# Side-chain swaps in a minibinder against UPF0386 protein RSKD131_0371

The target was the UPF0386 protein RSKD131_0371 from Cereibacter sphaeroides.

Target sequence: MNISRNEQRALHVLALGGRILHERDDRRKITAVTCVTREGMILSDFALETFLRLRRKRLIESRSGSPYCISKRGRLSVRAQLDNQGA

Starting binder sequence: MSAEELAYKFFDEFLKRFPDKDAYSLNLYHNKKGEIKAFSFIYNDGSGEGSENYSIKKARELQ

Here is the predicted structure of the unmutated complex.
Amino acid sequence: MNISRNEQRALHVLALGGRILHERDDRRKITAVTCVTREGMILSDFALETFLRLRRKRLIESRSGSPYCISKRGRLSVRAQLDNQGA
Amino acid sequence: MSAEELAYKFFDEFLKRFPDKDAYSLNLYHNKKGEIKAFSFIYNDGSGEGSENYSIKKARELQ
């Protein structure tokens, strides 16, 4: 699985205990996302497009609308990327 | 020097000091006001992913 650098930046934060907060503008569509560290700081340059790609790849997950965290698949993807780097 | 410029300066110095680390990302972190307060370098040193982390306050003290 190919993981972009922007995706890797966010996965790093999430692997260390961060979360992705989201806002919905209408009943069904996430319109804004914020990637926060465990300490409450905000990762700069984290785009909605990057969030959507992470979710599509099932690298992040949420339970019942809670903030997104890294999935087991996401943790394995970061490790596989480190062991077999092409970027 | 701005916080962003300071972060890039430290990143360039890290790349020079540790050319064998595969440092592939500079992460910038800001508060709710948009002020950059911290940054991290993310690298692979062969034993797994590592990071080196600074607050802006600490980075200014070190320069």

Every gain, loss and neutral effect described here, like every structure, was a computational estimate rather than a measurement.

Candidate 1. The N44F swap replaced Asn44, on the binder's second strand, which rested against target Leu82. The substitution reduced predicted affinity for the target. Phe44 only grazed target Asp83, and binder Glu49 lost its hydrogen bond to target His12. New contacts from binder Asp22 to the target's tail apparently did not compensate.

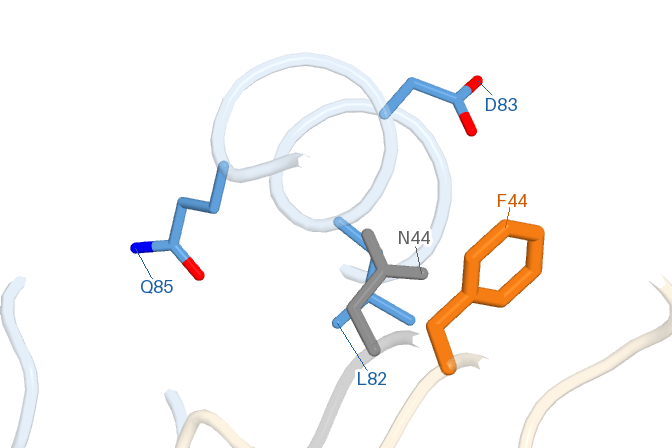
N44F with target Leu82, Asp83 and Gln85, showing the old side chain in gray, the new one in orange and target residues in blue. The close-ups each come from a single predicted structure, whose polar contacts are dashed; the discussion ignores those that don't recur across predictions.

Candidate 2. Y29N replaced a first-strand tyrosine that packed against target Val13, Thr37, Ile42 and Leu43. Once it was introduced, the modelled interaction weakened sharply. The binder could no longer be placed reliably, suggesting that a small polar amide could not stand in for a ring on this largely hydrophobic patch.

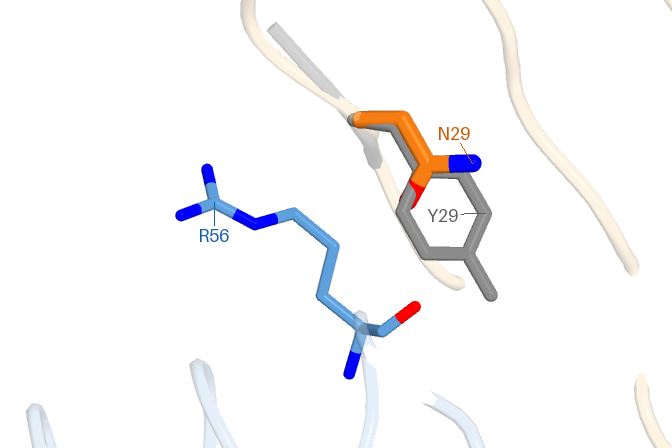
Y29N with target Arg56, the old binder overlaid on the new pose.

Candidate 3. S51N enlarged a third-strand serine that just brushed target His12. Carrying it, the binder was impaired in predicted binding relative to the parent sequence, the best design so far. Asn51 packed against His12, but binder Glu49 lost its hydrogen bond to that histidine, which may have been a poor trade.

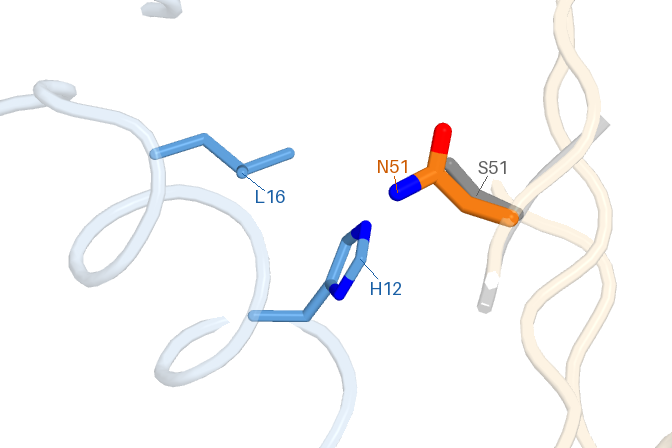
S51N with target His12 and Leu16.

Candidate 4. K37M changed a second-strand lysine that lay against target Met41. In the model, it rendered the binder slightly stickier toward the target. Met37 made no lasting target contact, so the contacts did not explain the gain. K37M was carried into the parent sequence.

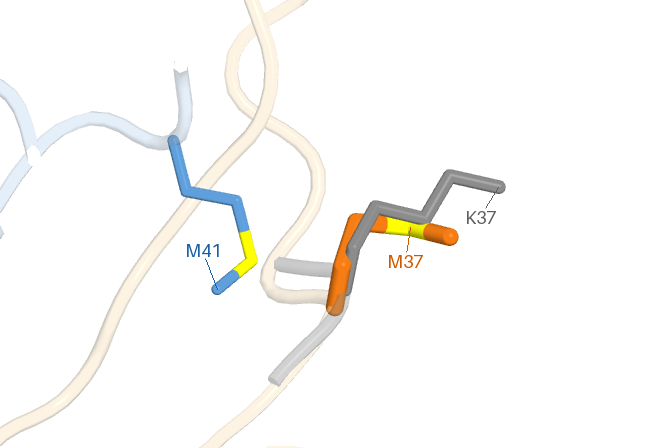
K37M with target Met41.

Candidate 5. N44S shortened the binder asparagine that touched target Leu82. It left the design about as good a binder by prediction, and was not kept. Ser44 only skimmed target Leu82 and Gly86, while binder Tyr24 gained packing against target Arg5. Close contact from position 44 therefore seemed dispensable.

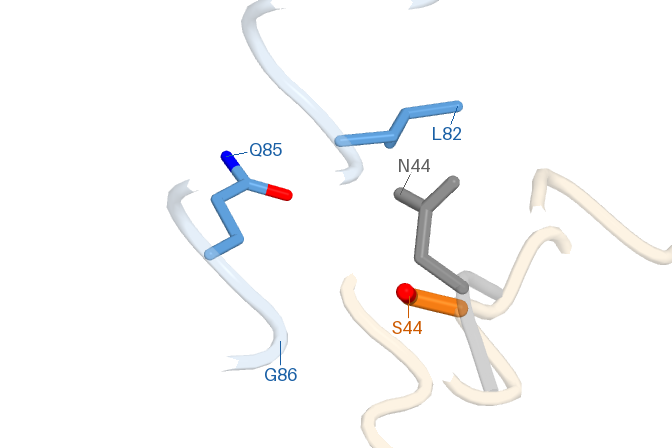
N44S with target Leu82, Gln85 and Gly86.

Candidate 6. N44D turned the same amide beside target Leu82 into a negatively charged carboxylate. The substitution lowered computed affinity. Asp44 packed against target Gln85 and hydrogen-bonded to it, so the contacts alone did not account for the loss. Partly shielding a carboxylate from water may have cost more than the bond returned.

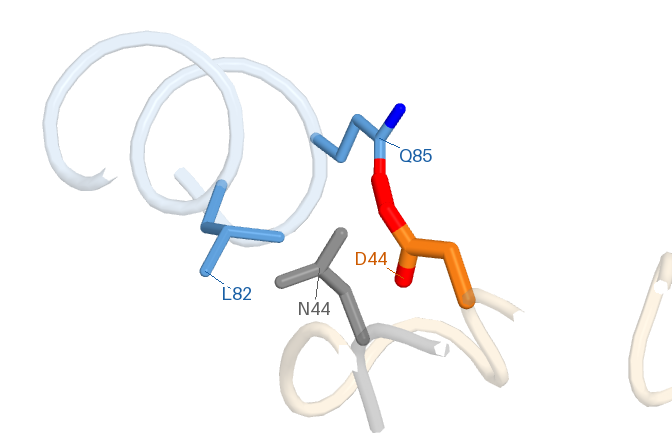
N44D with target Leu82 and Gln85.

Candidate 7. Y29N was tried on the parent sequence containing K37M, where Tyr29 touched target Met41 as well as Val13, Thr37, Ile42 and Leu43. With the swap in place, the predicted interaction weakened greatly. Again no dependable binding arrangement emerged, consistent with the tyrosine serving as an anchor.

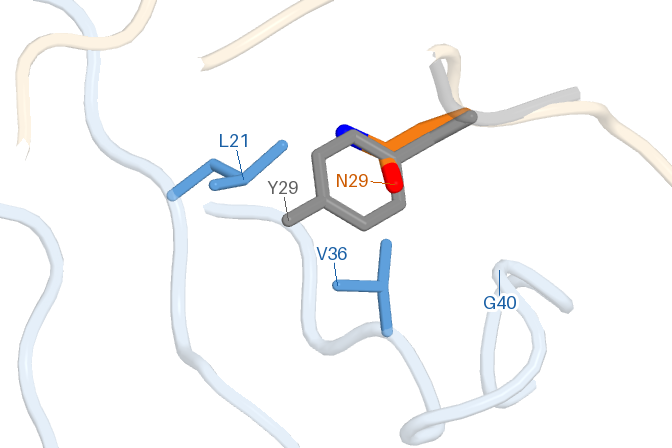
Y29N with target Leu21, Val36 and Gly40, the old binder overlaid on the new pose.

Candidate 8. G50K replaced a third-strand glycine that had no persistent contact with the target. Carrying it, the binder was slightly improved in predicted binding over the parent sequence. Lys50 did not engage the target either. Glycine generally suits strands poorly, so lysine may have steadied the binder's own sheet. G50K was kept alongside K37M.

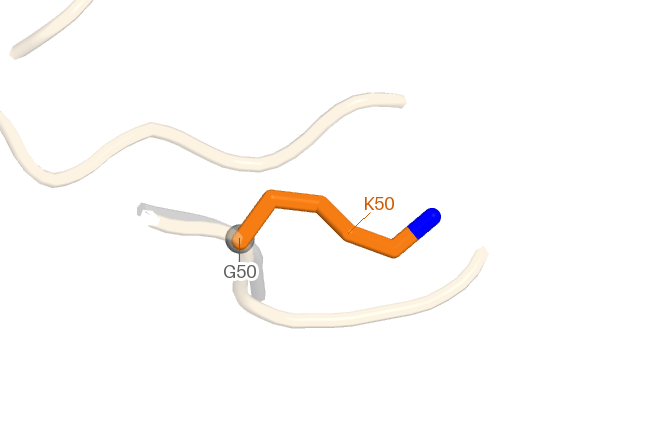
G50K, with no target residue near enough to be drawn.

Candidate 9. Y29V put valine in place of the ring that covered target Val13, Thr37, Met41, Ile42 and Leu43. It made the modelled binder far less sticky toward the target. The complex had no reliable geometry. Valine is hydrophobic and favors strands, but was probably too short to span this patch.

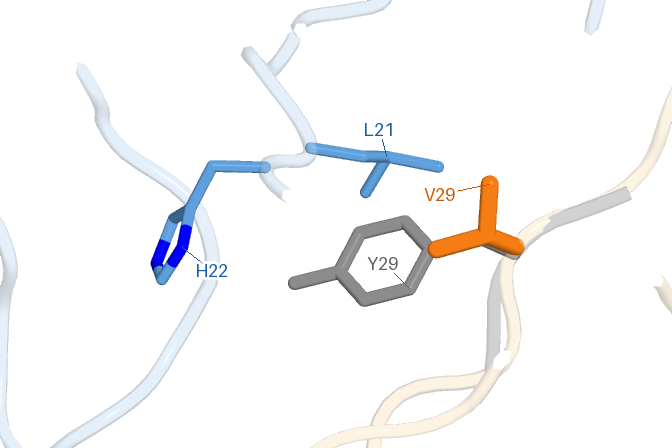
Y29V with target Leu21 and His22, the old binder overlaid on the new pose.

Candidate 10. E49L replaced the third-strand glutamate that packed against target His12 and hydrogen-bonded to it. The swap left the design a weaker predicted binder. Leu49 touched target His12, Leu16 and Leu82, but its side chain could not hydrogen-bond. Binder Ser25 and Asn27 also lost bonds to target Arg9, and binder Tyr29 left target Val13. The added hydrophobic contact apparently did not repay these losses.

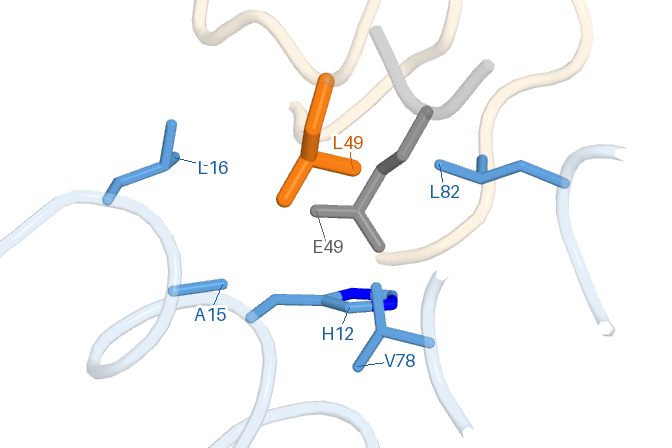
E49L with target His12, Ala15, Leu16, Val78 and Leu82.

Candidate 11. Y29F removed only the hydroxyl from the tyrosine lying on target Val13, Thr37, Met41, Ile42 and Leu43. The substitution greatly reduced predicted affinity. Phe29 kept all those partners, but binder Asn27 lost its bond to the backbone of target Arg9, and binder Ile42 and Asn44 came away from target His12 and Leu82, respectively. New bonds formed to target Arg9 and Asn84. The hydroxyl may have helped set the binder's position, although it had no identified hydrogen bond to the target.

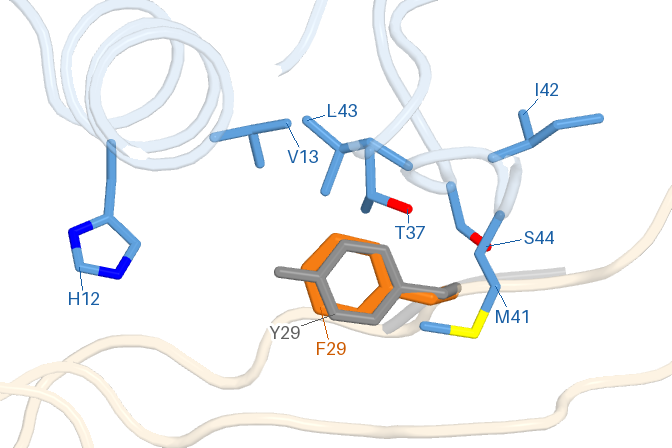
Y29F with target His12, Val13, Thr37, Met41, Ile42, Leu43 and Ser44.

Candidate 12. A38V enlarged a second-strand alanine that sat against target Met41. Once it was introduced, the computed interaction weakened. Val38 scarcely touched Met41, and binder Ser25 and Asn27 lost hydrogen bonds to target Arg9. The branched side chain may have fitted poorly and nudged the sheet out of position.

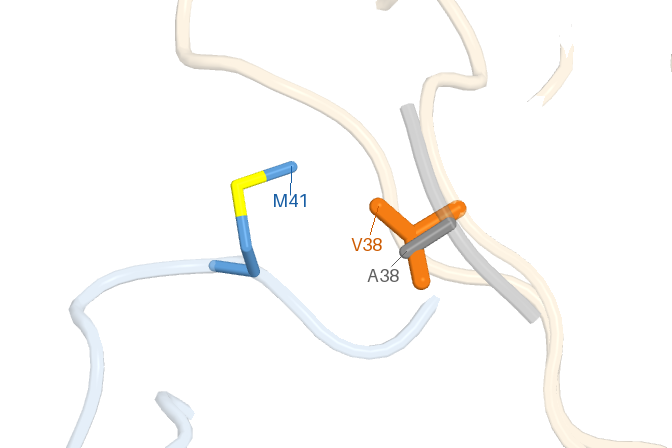
A38V with target Met41.

Candidate 13. S25A removed the hydroxyl from a first-strand serine that hydrogen-bonded to target Arg9. Carrying it, the binder was improved in predicted binding relative to the parent sequence. Ala25 packed against Arg9 and binder Asn27 gained a hydrogen bond to that arginine, although binder Tyr29 lost contact with target Ile42. Arginine has a hydrocarbon stem and a charged tip, and the new arrangement plausibly suited both. S25A joined K37M and G50K.

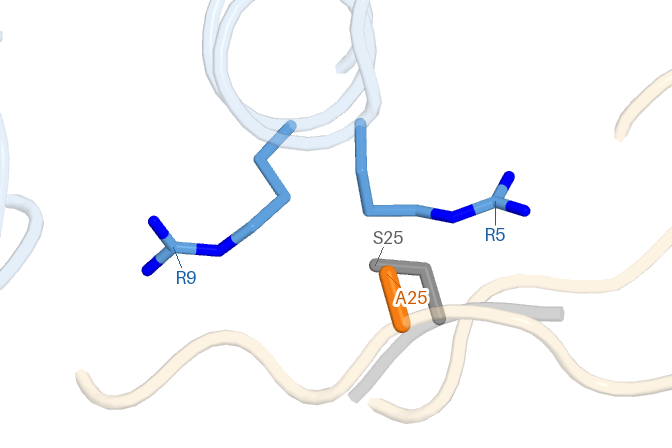
S25A with target Arg5 and Arg9.

Candidate 14. Y24N replaced a first-strand tyrosine that leaned on target Gln8 and bonded through its backbone to target Arg5. In the model, the binder became no more or less sticky to any clear degree, and the swap was not kept. Asn24 retained the backbone bond and touched target Leu82, while binder Ile42 took up contact with target Gln8 and Arg9, perhaps covering for the missing ring.

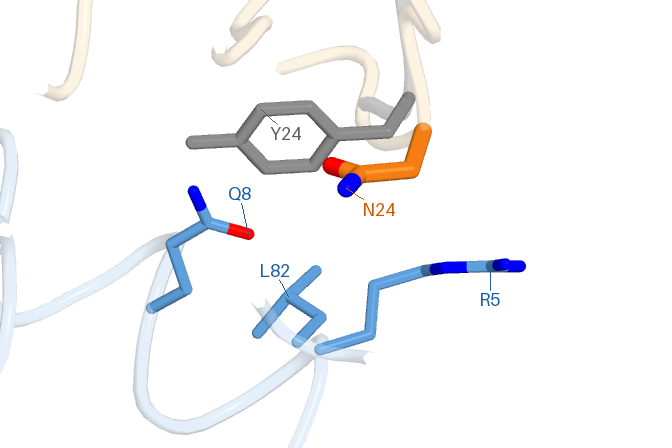
Y24N with target Arg5, Gln8 and Leu82.

Candidate 15. N44L exchanged the asparagine beside target Leu82 for a hydrophobic residue of similar size. It left a roughly equal predicted binder, so the parent sequence stood. Leu44 packed against target Gln81, Leu82 and Gln85, but binder Tyr24 lost its backbone bond to target Arg5. The broader packing either mattered little or was offset.

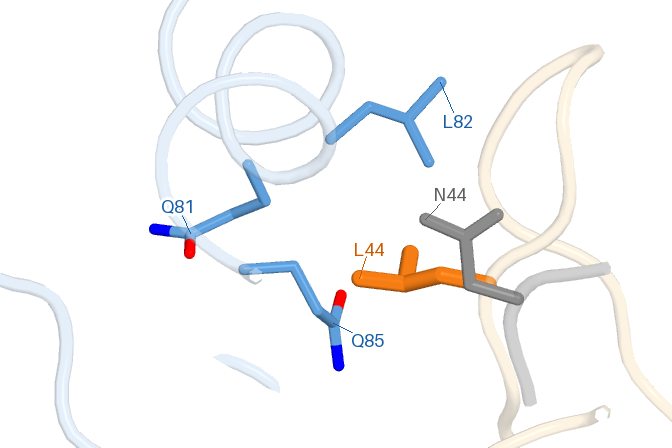
N44L with target Gln81, Leu82 and Gln85.

Candidate 16. G46L replaced a loop glycine that had no stable target contact. The substitution was about neutral for predicted affinity and was not adopted. Leu46 found no lasting partner either. Some contacts with target Arg5, Arg9 and His12 dropped away while binder Tyr29 regained target Ile42, suggesting that such shifts need not change the outcome.

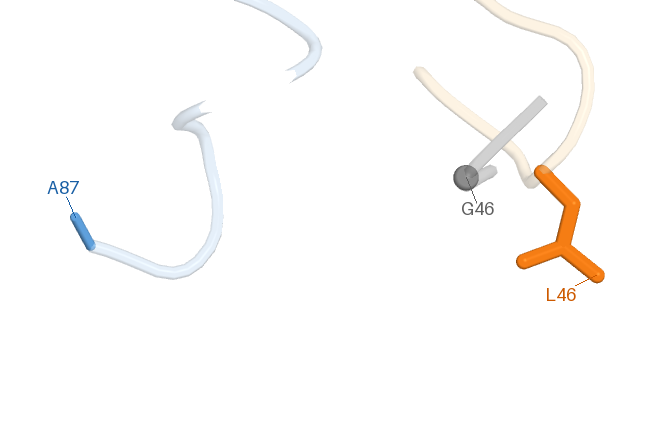
G46L with target Ala87.

Candidate 17. N27P replaced a first-strand asparagine that hydrogen-bonded to the backbone and side chain of target Arg9 and packed against Arg9 and Leu43. Once proline was introduced, the predicted interaction weakened drastically. The binder had no trustworthy placement. Proline removed the side-chain amide and, lacking a backbone NH, probably also distorted the strand, though these effects could not be separated.

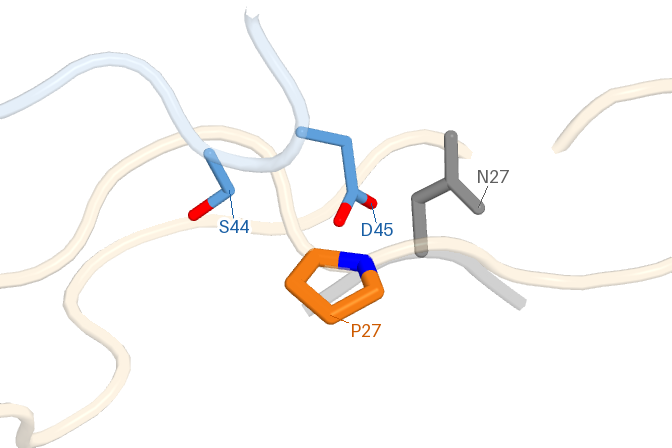
N27P with target Ser44 and Asp45, the old binder overlaid on the new pose.

Candidate 18. N44K put a long, positively charged side chain where asparagine touched target Leu82. Carrying it, the binder was essentially unchanged in computed binding, and the parent sequence was retained. Lys44 still lay against Leu82, perhaps using its hydrocarbon stem while keeping its charge in water, which the shorter aspartate could less easily do.

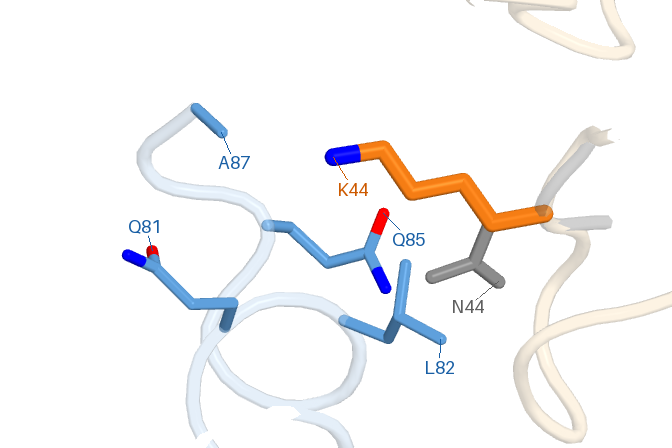
N44K with target Gln81, Leu82, Gln85 and Ala87.

Candidate 19. Y29F was tried on the parent sequence containing S25A, where Tyr29 touched target Val13, Thr37, Met41 and Leu43. It rendered the modelled binder less sticky toward the target. Phe29 held those contacts and added target Ile42, but binder Leu26 lost its backbone bond to target Arg9, and binder Glu49 left target His12, which bonded to binder Ser51 instead. The penalty was smaller than in candidate 11, but again suggested that the hydroxyl influenced the wider interface.

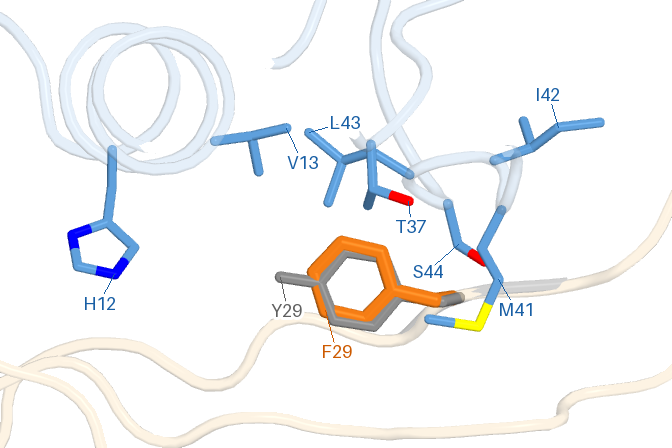
Y29F with target His12, Val13, Thr37, Met41, Ile42, Leu43 and Ser44.

The best design was candidate 13, carrying S25A/K37M/G50K. It was predicted to bind far better than the starting design, and its interface was modelled with confidence.

Final binder sequence: MSAEELAYKFFDEFLKRFPDKDAYALNLYHNKKGEIMAFSFIYNDGSGEKSENYSIKKARELQ

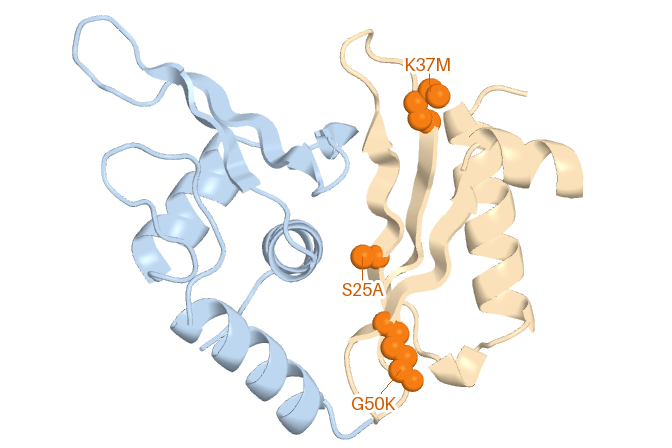
The whole final complex, with the target in pale blue, the binder in pale orange and the S25A/K37M/G50K side chains as orange spheres.

The predictions favored an interface carried by the binder's first strand. Binder Leu28 and His30, never swapped, paired backbone to backbone with target Ser44 and Ile42. Between them, position 29 called for tyrosine over target Val13, Thr37, Met41 and Leu43, and even phenylalanine fell short. Target Arg9 was best served by a small nonpolar alanine at binder position 25, with hydrogen bonds from Asn27 and the Leu26 backbone.

On the other strands, the predictions favored a small Ala38 against target Met41, and a hydrogen-bonding Glu49 at target His12, where binder Ile42 also packed. Met37 and Lys50 each helped slightly without lasting target contact. Binder position 24 tolerated asparagine, position 46 leucine, and position 44 serine, leucine or lysine. The changes to avoid were replacing Tyr29 and introducing proline at 27, valine at 38, phenylalanine or aspartate at 44, leucine at 49 or asparagine at 51. Several of these added contacts yet lowered predicted binding, often while hydrogen bonds to target Arg9 or His12 were lost.